An arginine, set just after a proline near the start of a helix, is the landmark of this site on a bacterial dinitrogenase iron-molybdenum cofactor biosynthesis domain-containing protein. Beside it lie loops containing glycines and histidines. The binder was a helical minibinder of 87 residues. All structures and binding effects described here were computed, and none was measured.

Target sequence: MKIAVPVIQGRVSPHFGRSDYFAFFDIEQGKLKAGERCNPPPHAPGVIPKWLKEQETDVVITGGIGPRALDIFAQYGIKVLTGAPNLEPEELVRQHLQGTLALEENICEH

Starting binder: SEEENYELAKKMVKILQEKYSFEELDKIIEKYGEAGLAMLAFKEAKKEKGIEVPKEEAIEIGALVVEYYLGDDYESLKEKMKKYLNQ

In silico complex, binder last:
Amino acid sequence: MKIAVPVIQGRVSPHFGRSDYFAFFDIEQGKLKAGERCNPPPHAPGVIPKWLKEQETDVVITGGIGPRALDIFAQYGIKVLTGAPNLEPEELVRQHLQGTLALEENICEH
Amino acid sequence: SEEENYELAKKMVKILQEKYSFEELDKIIEKYGEAGLAMLAFKEAKKEKGIEVPKEEAIEIGALVVEYYLGDDYESLKEKMKKYLNQ
């Protein structure tokens, strides 16, 4: 399993389209095996979700993301965890693997 | 603030989704670009909720609308908004 996290200033980005880089984590048998950073490709509509599909990403963890981007990820079979707390990417991944990651989607405006 | 503008952008996207399908908005982007999507969002937010976007904030709020909706790069979107509004 591969998890991607958009990172800005060393923490998960609150906005999917704002990042310094993406942190990638390889997960095997529930254990974190490796982490690396990759810069996203040049900007165009839908380029980042396609790039993440080409990286064989299974899960994206982000602070915020909107409906068309979510729909595009769903078409690629990529799961998105949105509303992530403002933590360092490895800590988010550890909490997700432990089943303790609290997502703040219930504080969205309704 | 930028956080307040992001929350406003999310409201504008919700208004758009109540009136337009993904396919209809894809056609707007194809014909008028990402800036055109932002301008439609401004128009519909004003119409439905009386929301006015100050001229000095239009670049930021427009870029946030499109960044939130599509997941595209915010800084690139700001540049597209600048080009659109300076014509």

In the starting model, that arginine, the target's Arg68, formed a salt bridge with the binder's Asp26. The binder's Val13, Gln17 and Phe22 gathered around the neighbouring target Pro67, while Tyr68 and Tyr69, in the binder's fourth helix, hydrogen bonded backbone to backbone with the target's Gly66, Arg68 and Ala69. Other contacts reached the target loops bearing His15, Arg18 and His43. Each round mutated the parent, meaning the best design up to that point, and was compared with it.

## Round 1: D73E

Following D73E, the binder was predicted to hold the target about as tightly as the parent. Asp73, in the loop between the binder's fourth and fifth helices, rested against the target's His43, and glutamate did the same. The mutation kept the charge and added a methylene, for which the loop apparently had room but little use. The parent was retained.

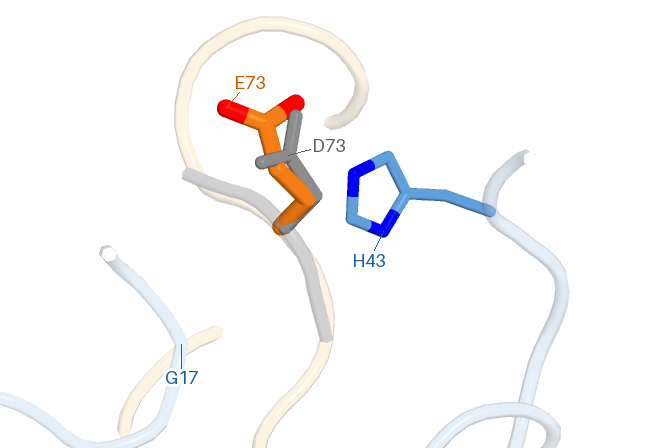
D73E near the target's Gly17 and His43, with the old side chain in gray, the new one in orange and target residues in blue. Here and below, any dashes link polar atoms that lie close in one sampled model; only those that persist from model to model count as bonds in the text.

## Round 2: D26Y

One would expect the D26Y variant to bind far more weakly than the parent. Asp26, in the binder's second helix, had paired with the target's Arg68; with tyrosine there, no reliable complex emerged. Tyrosine can stack against arginine, but it is bulky and neutral, so lost charge pairing, crowding or both were plausible causes. Asp26 stayed.

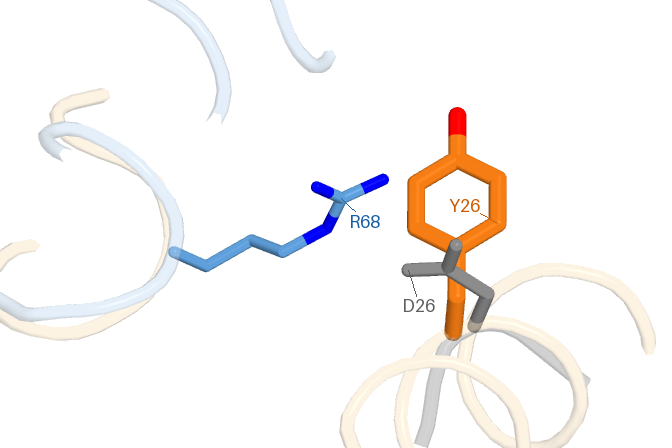
D26Y and the target's Arg68, with the variant laid onto the parent's pose.

## Round 3: K14R

On this prediction, K14R would make little difference to binding. Neither lysine nor arginine at this position in the binder's first helix touched the target consistently, which fits a neutral exchange of positive side chains. Elsewhere, the binder's Ser76 slipped off the target's His43 at no evident cost. The mutation was not kept.

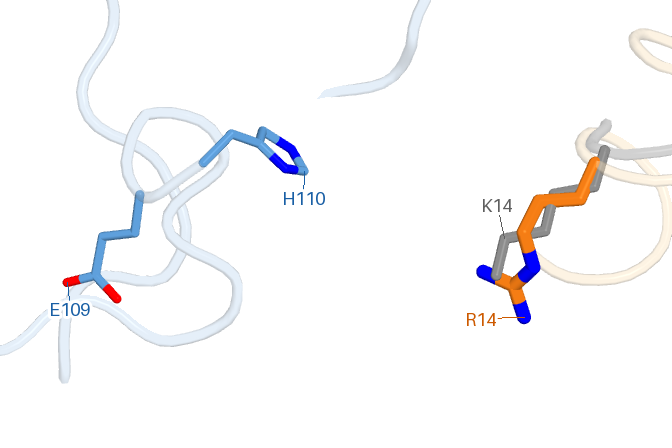
K14R with the target's Glu109 and His110.

## Round 4: E2R, L70V and D73N

Together, E2R, L70V and D73N meant a probable large impairment of binding. In the parent, the binder's Glu2 made a salt bridge with the target's Arg18, Leu70 lay against the target's Arg68, and Asp73 met the target's His43. The variant could not be placed with confidence. Arginine facing arginine was an obvious suspect, but valine also shortened a packing side chain and asparagine removed a charge. None could be blamed individually, and all were dropped.

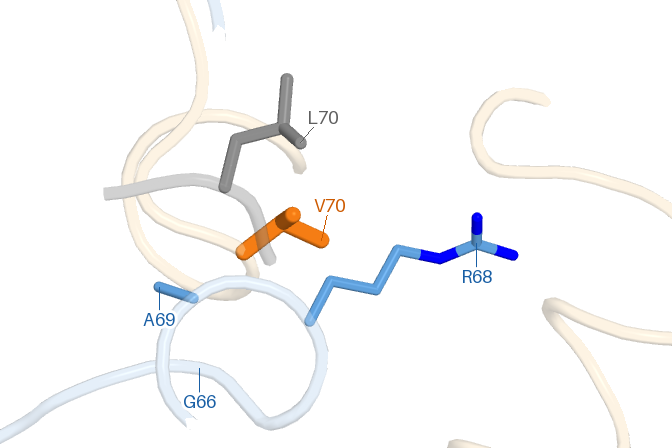
L70V beside the target's Gly66, Arg68 and Ala69.

## Round 5: Y68F

With Y68F, the design likely ranked below the parent as a binder. The binder's Tyr68 lay along the target's Ile65, Gly66 and Pro67, with a main-chain hydrogen bond to Gly66. Phenylalanine preserved all of this, and added packing and a backbone hydrogen bond with the target's His15. The contacts therefore did not explain the decline, although the only chemical difference was the missing hydroxyl. Tyrosine was retained.

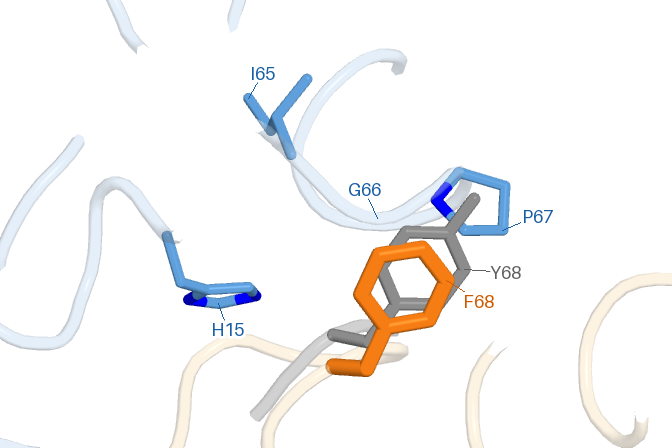
Y68F among the target's His15, Ile65, Gly66 and Pro67.

## Round 6: Y6K, L70M and S76D

After Y6K, L70M and S76D, the binder was expected to grip the target less tightly. The original residues had touched separate parts of the target: Tyr6 at His15, Leu70 at Arg68 and Ser76 at His43. The variant gave no dependable binding geometry. It had traded an aromatic ring for a flexible cation, a branched hydrophobe for an unbranched one, and a small hydroxyl for a carboxylate, and these effects could not be separated. The parent stood.

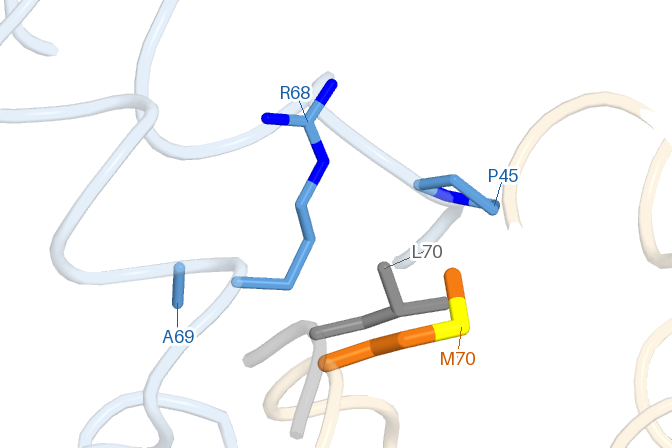
L70M near the target's Pro45, Arg68 and Ala69.

## Round 7: Q17I, D72Q and D73Y

The variant carrying Q17I, D72Q and D73Y would be expected to bind much more weakly than the parent. The binder's Gln17 had touched the target's Pro67, while in the binder's loop Asp72 hydrogen bonded to the backbone of the target's Gly46 and Asp73 leaned on the target's His43. No trustworthy pose was found. Replacing adjacent aspartates with larger, neutral residues may have disturbed the loop, though the isoleucine could also have contributed. None was carried forward.

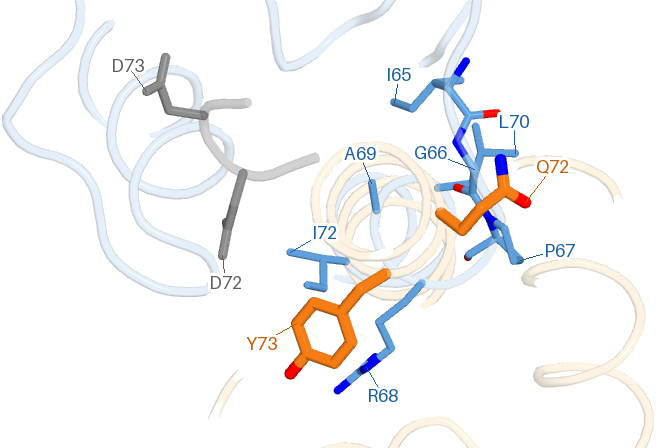
D72Q and D73Y, with the variant laid onto the parent's pose and the target's Ile65 to Leu70 and Ile72 drawn.

## Round 8: F22N

By prediction, F22N would weaken binding. Phe22, in the binder's second helix, covered the target's Pro67, Arg68 and Asp71. Asparagine gave up that packing for a hydrogen bond to Asp71, and the binder's Tyr69 and Leu70 also lost their packing with the target's Pro67 and Arg68, respectively. A broad nonpolar face seemed to suit the proline ring and arginine stem better than a small amide did, and perhaps supported neighbouring side chains too. Phe22 remained.

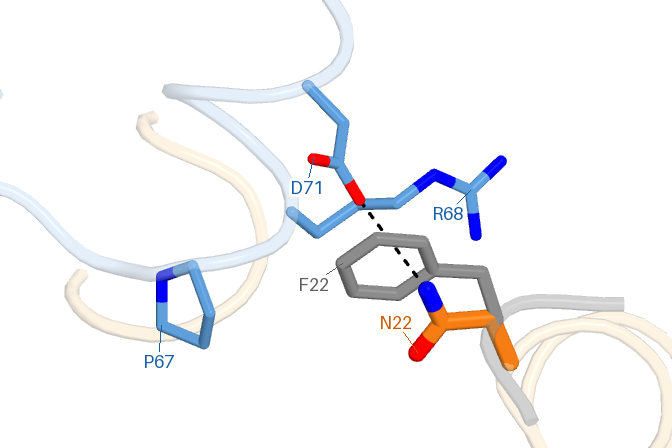
F22N opposite the target's Pro67, Arg68 and Asp71.

## Round 9: E7R, Y68N and L70N

The combination of E7R, Y68N and L70N amounted to a probable severe loss of binding. The binder's Glu7 had no persistent partner on the target, whereas its Tyr68 and Leu70 lined the target's Ile65 to Arg68 stretch. The variant's position on the target was left uncertain. Small polar amides would be poor substitutes for that packing surface, although the charge reversal at position 7 could not be excluded as a cause. The set was discarded.

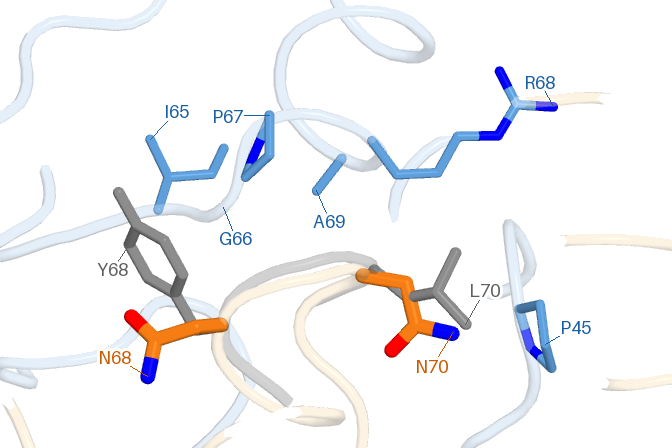
Y68N and L70N with the target's Pro45 and Ile65 to Ala69.

## Round 10: D73G

With D73G, the design likely ranked above the parent as a binder. Where aspartate had rested on the target's His43, glycine only grazed His43, Ala44 and Pro45. The new interactions came from the binder's adjacent Asp72, which gained hydrogen bonds to the target's His43 and Ile48 backbone, and packing against the target's Ala44. The binder's Ser76 meanwhile left His43. Glycine's conformational freedom may have let the loop settle differently in this sequence. This variant became the parent.

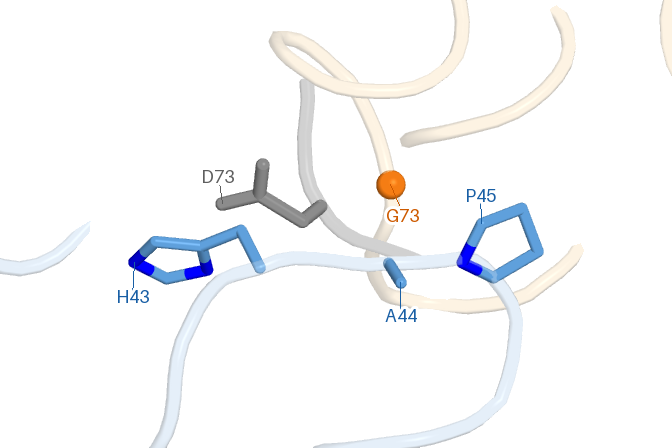
D73G near the target's His43, Ala44 and Pro45, with the old binder laid onto the new pose.

## Round 11: N5K, G73D and K80E

Following N5K, G73D and K80E, the binder was predicted to hold the target far more tightly. Position 5, in the first helix, made no lasting contact as either asparagine or lysine. The restored Asp73 brushed the target's Gly17, His43 and Ile48, and Glu80, in the fifth helix, lightly touched the target's His43, where Lys80 had had no regular partner.

The larger changes lay elsewhere. The binder's Ile29 now met the target's Pro45, and its Glu34 hydrogen bonded to the target's His43. Its Glu67 exchanged a salt bridge with the target's Arg18 for a hydrogen bond to the target's Gly17 backbone, while its Asp72 lost the His43 hydrogen bond and Ala44 packing.

Because position 73 had reverted, the variant differed from the start only by N5K and K80E, so the gain did not require glycine. Altered surface charges may have shifted how the helices sat, but neither mutation was tested alone. This became the new parent.

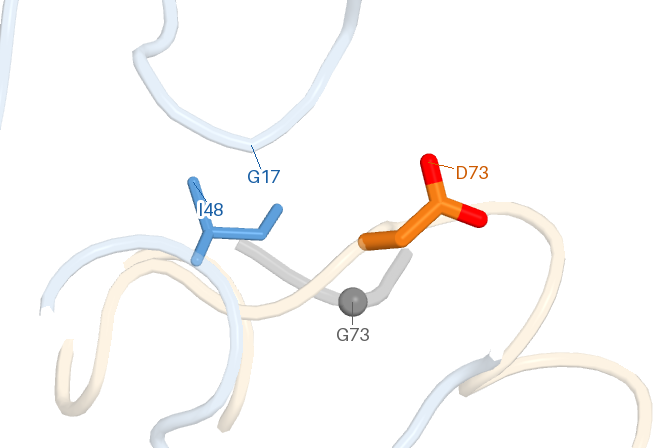
G73D near the target's Gly17 and Ile48, with the old binder laid onto the new pose.

## Round 12: S76N

One would expect S76N to leave the binder far weaker than its parent. Ser76, in the binder's fifth helix, lay against the target's His43 in this parent, and asparagine did too, so the contacts offered no explanation. The larger amide may have fitted poorly here, or been less comfortable in the helix. Serine was kept.

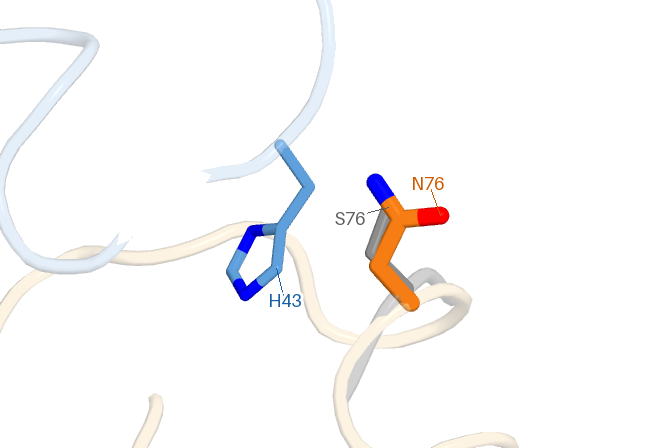
S76N beside the target's His43.

## Round 13: E34K, D72N and E80K

On this prediction, E34K, D72N and E80K together would make binding much weaker. Glu34, in the binder's third helix, had hydrogen bonded to the target's His43 and touched Pro45. The binder's Asp72 contacted those same residues and bonded to the target's Gly46 backbone, while Glu80 skimmed His43. No convincing complex was obtained. Every mutation removed a carboxylate near that histidine, suggesting that the loop preferred acidic partners, without showing which mattered most. The parent was unchanged.

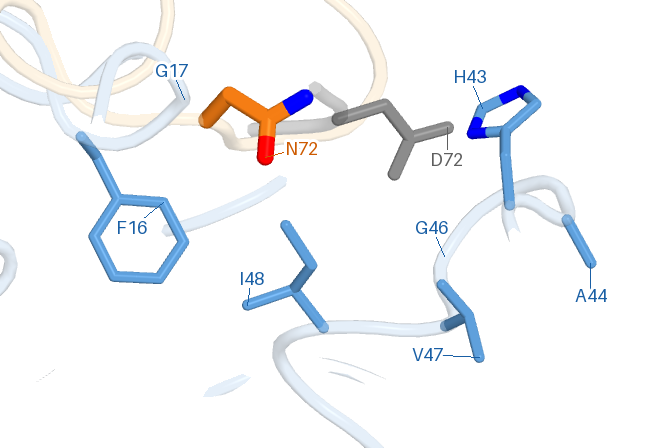
D72N with the target's Phe16, Gly17, His43, Ala44 and Gly46 to Ile48, the variant laid onto the parent's pose.

## Round 14: Y6F, F22W and L77K

For Y6F, F22W and L77K, the verdict was a probable steep fall in binding. The binder's Tyr6 both packed and hydrogen bonded with the target's His15, Phe22 covered the target's Pro67, Arg68 and Asp71, and Leu77 just reached the target's His43. The variant had no well-defined placement. Losing the hydroxyl, enlarging the ring at position 22 or putting a positive charge near His43 could each have been responsible. All were rejected.

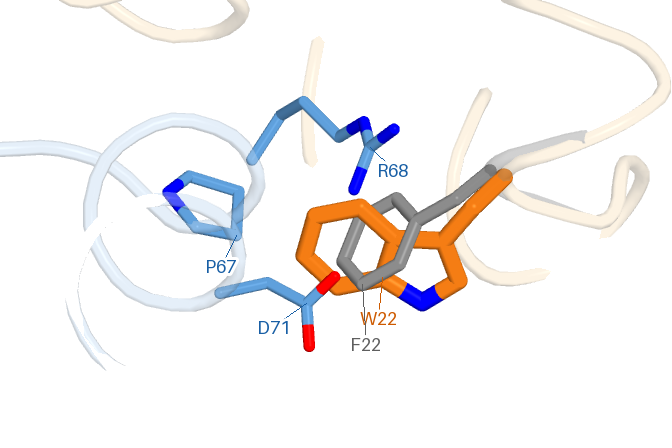
F22W by the target's Pro67, Arg68 and Asp71, with the variant laid onto the parent's pose.

## Round 15: E75D

With E75D, the design likely ranked alongside the parent as a binder. Neither acid at this position in the binder's fifth helix made a sustained target contact, so shortening the side chain while keeping its charge presumably went unnoticed at the interface. Glu75 stayed.

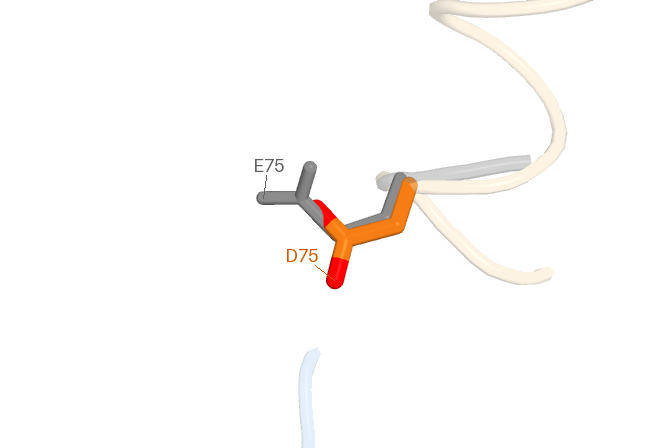
E75D, with no target residue close enough to be drawn.

## Round 16: Y6A

Following Y6A, the binder was predicted to hold the target much less tightly. Tyr6, in the binder's first helix, had offered the target's His15 both a ring to lean on and a hydrogen bond. Alanine could supply neither, and the model no longer settled on a credible pose. Unlike the earlier changes at this position, this one stood alone, showing that the prediction depended on the side chain, though not whether ring or hydroxyl mattered more. Tyr6 was retained.

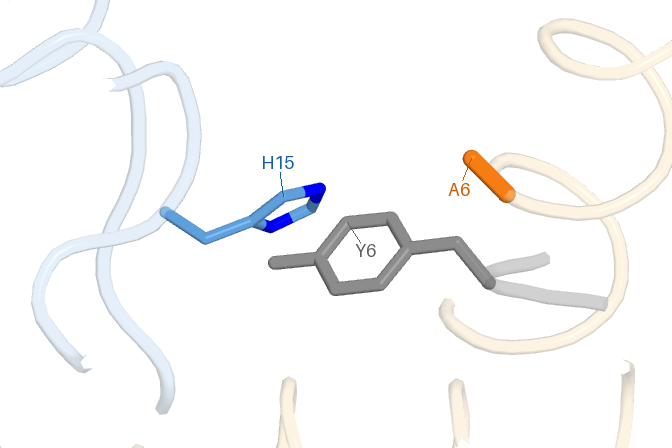
Y6A opposite the target's His15.

## Round 17: V13Y

One would expect the V13Y variant to bind far more weakly than the parent. Valine and tyrosine at this first-helix position both touched the target's Pro67. With tyrosine, however, the binder's Gln17 lost its packing on the target's Pro67, as did Glu67 on the target's Arg18 and Tyr68 on the target's Ile65. Only the binder's Leu77 gained, against the target's His43. The large ring probably pushed its neighbours out of position, and the mutation was dropped.

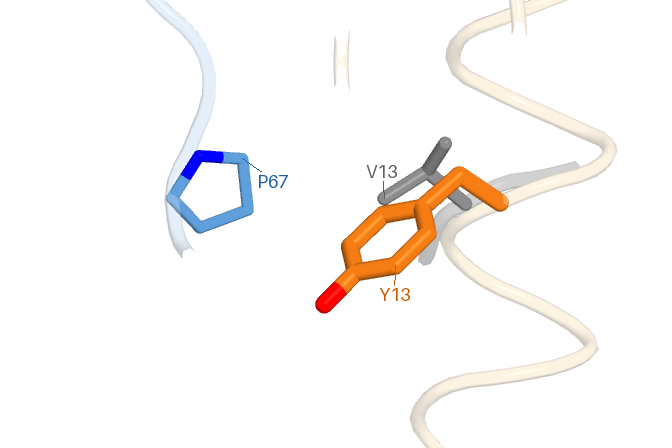
V13Y against the target's Pro67.

## What the target wants

The best design came from round 11. It carried N5K and K80E relative to the start, and was predicted to bind far better, with a confidently modelled interface.

Final binder: SEEEKYELAKKMVKILQEKYSFEELDKIIEKYGEAGLAMLAFKEAKKEKGIEVPKEEAIEIGALVVEYYLGDDYESLKEEMKKYLNQ

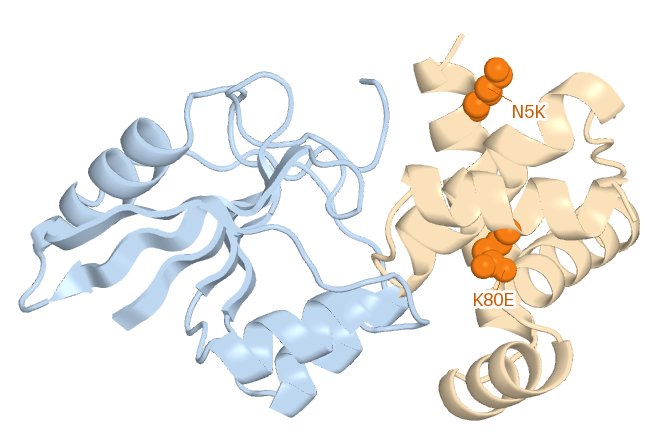
The final complex, with the target in pale blue, the binder in pale orange and side chains that differ from the start as orange spheres.

Around the target's Pro67 and Arg68, the predictions favored a compact Val13, a nonpolar Phe22 and an acidic Asp26 on the binder, with tyrosine preferred to phenylalanine at position 68. The binder's Tyr68, Tyr69 and Tyr74 supplied backbone pairing, and Leu70 added packing, though it was never mutated alone. At the target's His15 they favored Tyr6, and the binder's Glu2 kept its salt bridge with the target's Arg18.

Along the target's His43 to Gly46 loop, the favored arrangement combined the binder's Ile29, a small Ser76 and the acids Glu34, Asp72 and Glu80, with the evidence for those acids coming only from grouped mutations. Binder positions 14, 73 and 75 tolerated conservative swaps. The predictions argued against adding bulk at positions 13, 26 or 76, shrinking the aromatics at 6 and 22, or stripping negative charge from around the target's His43.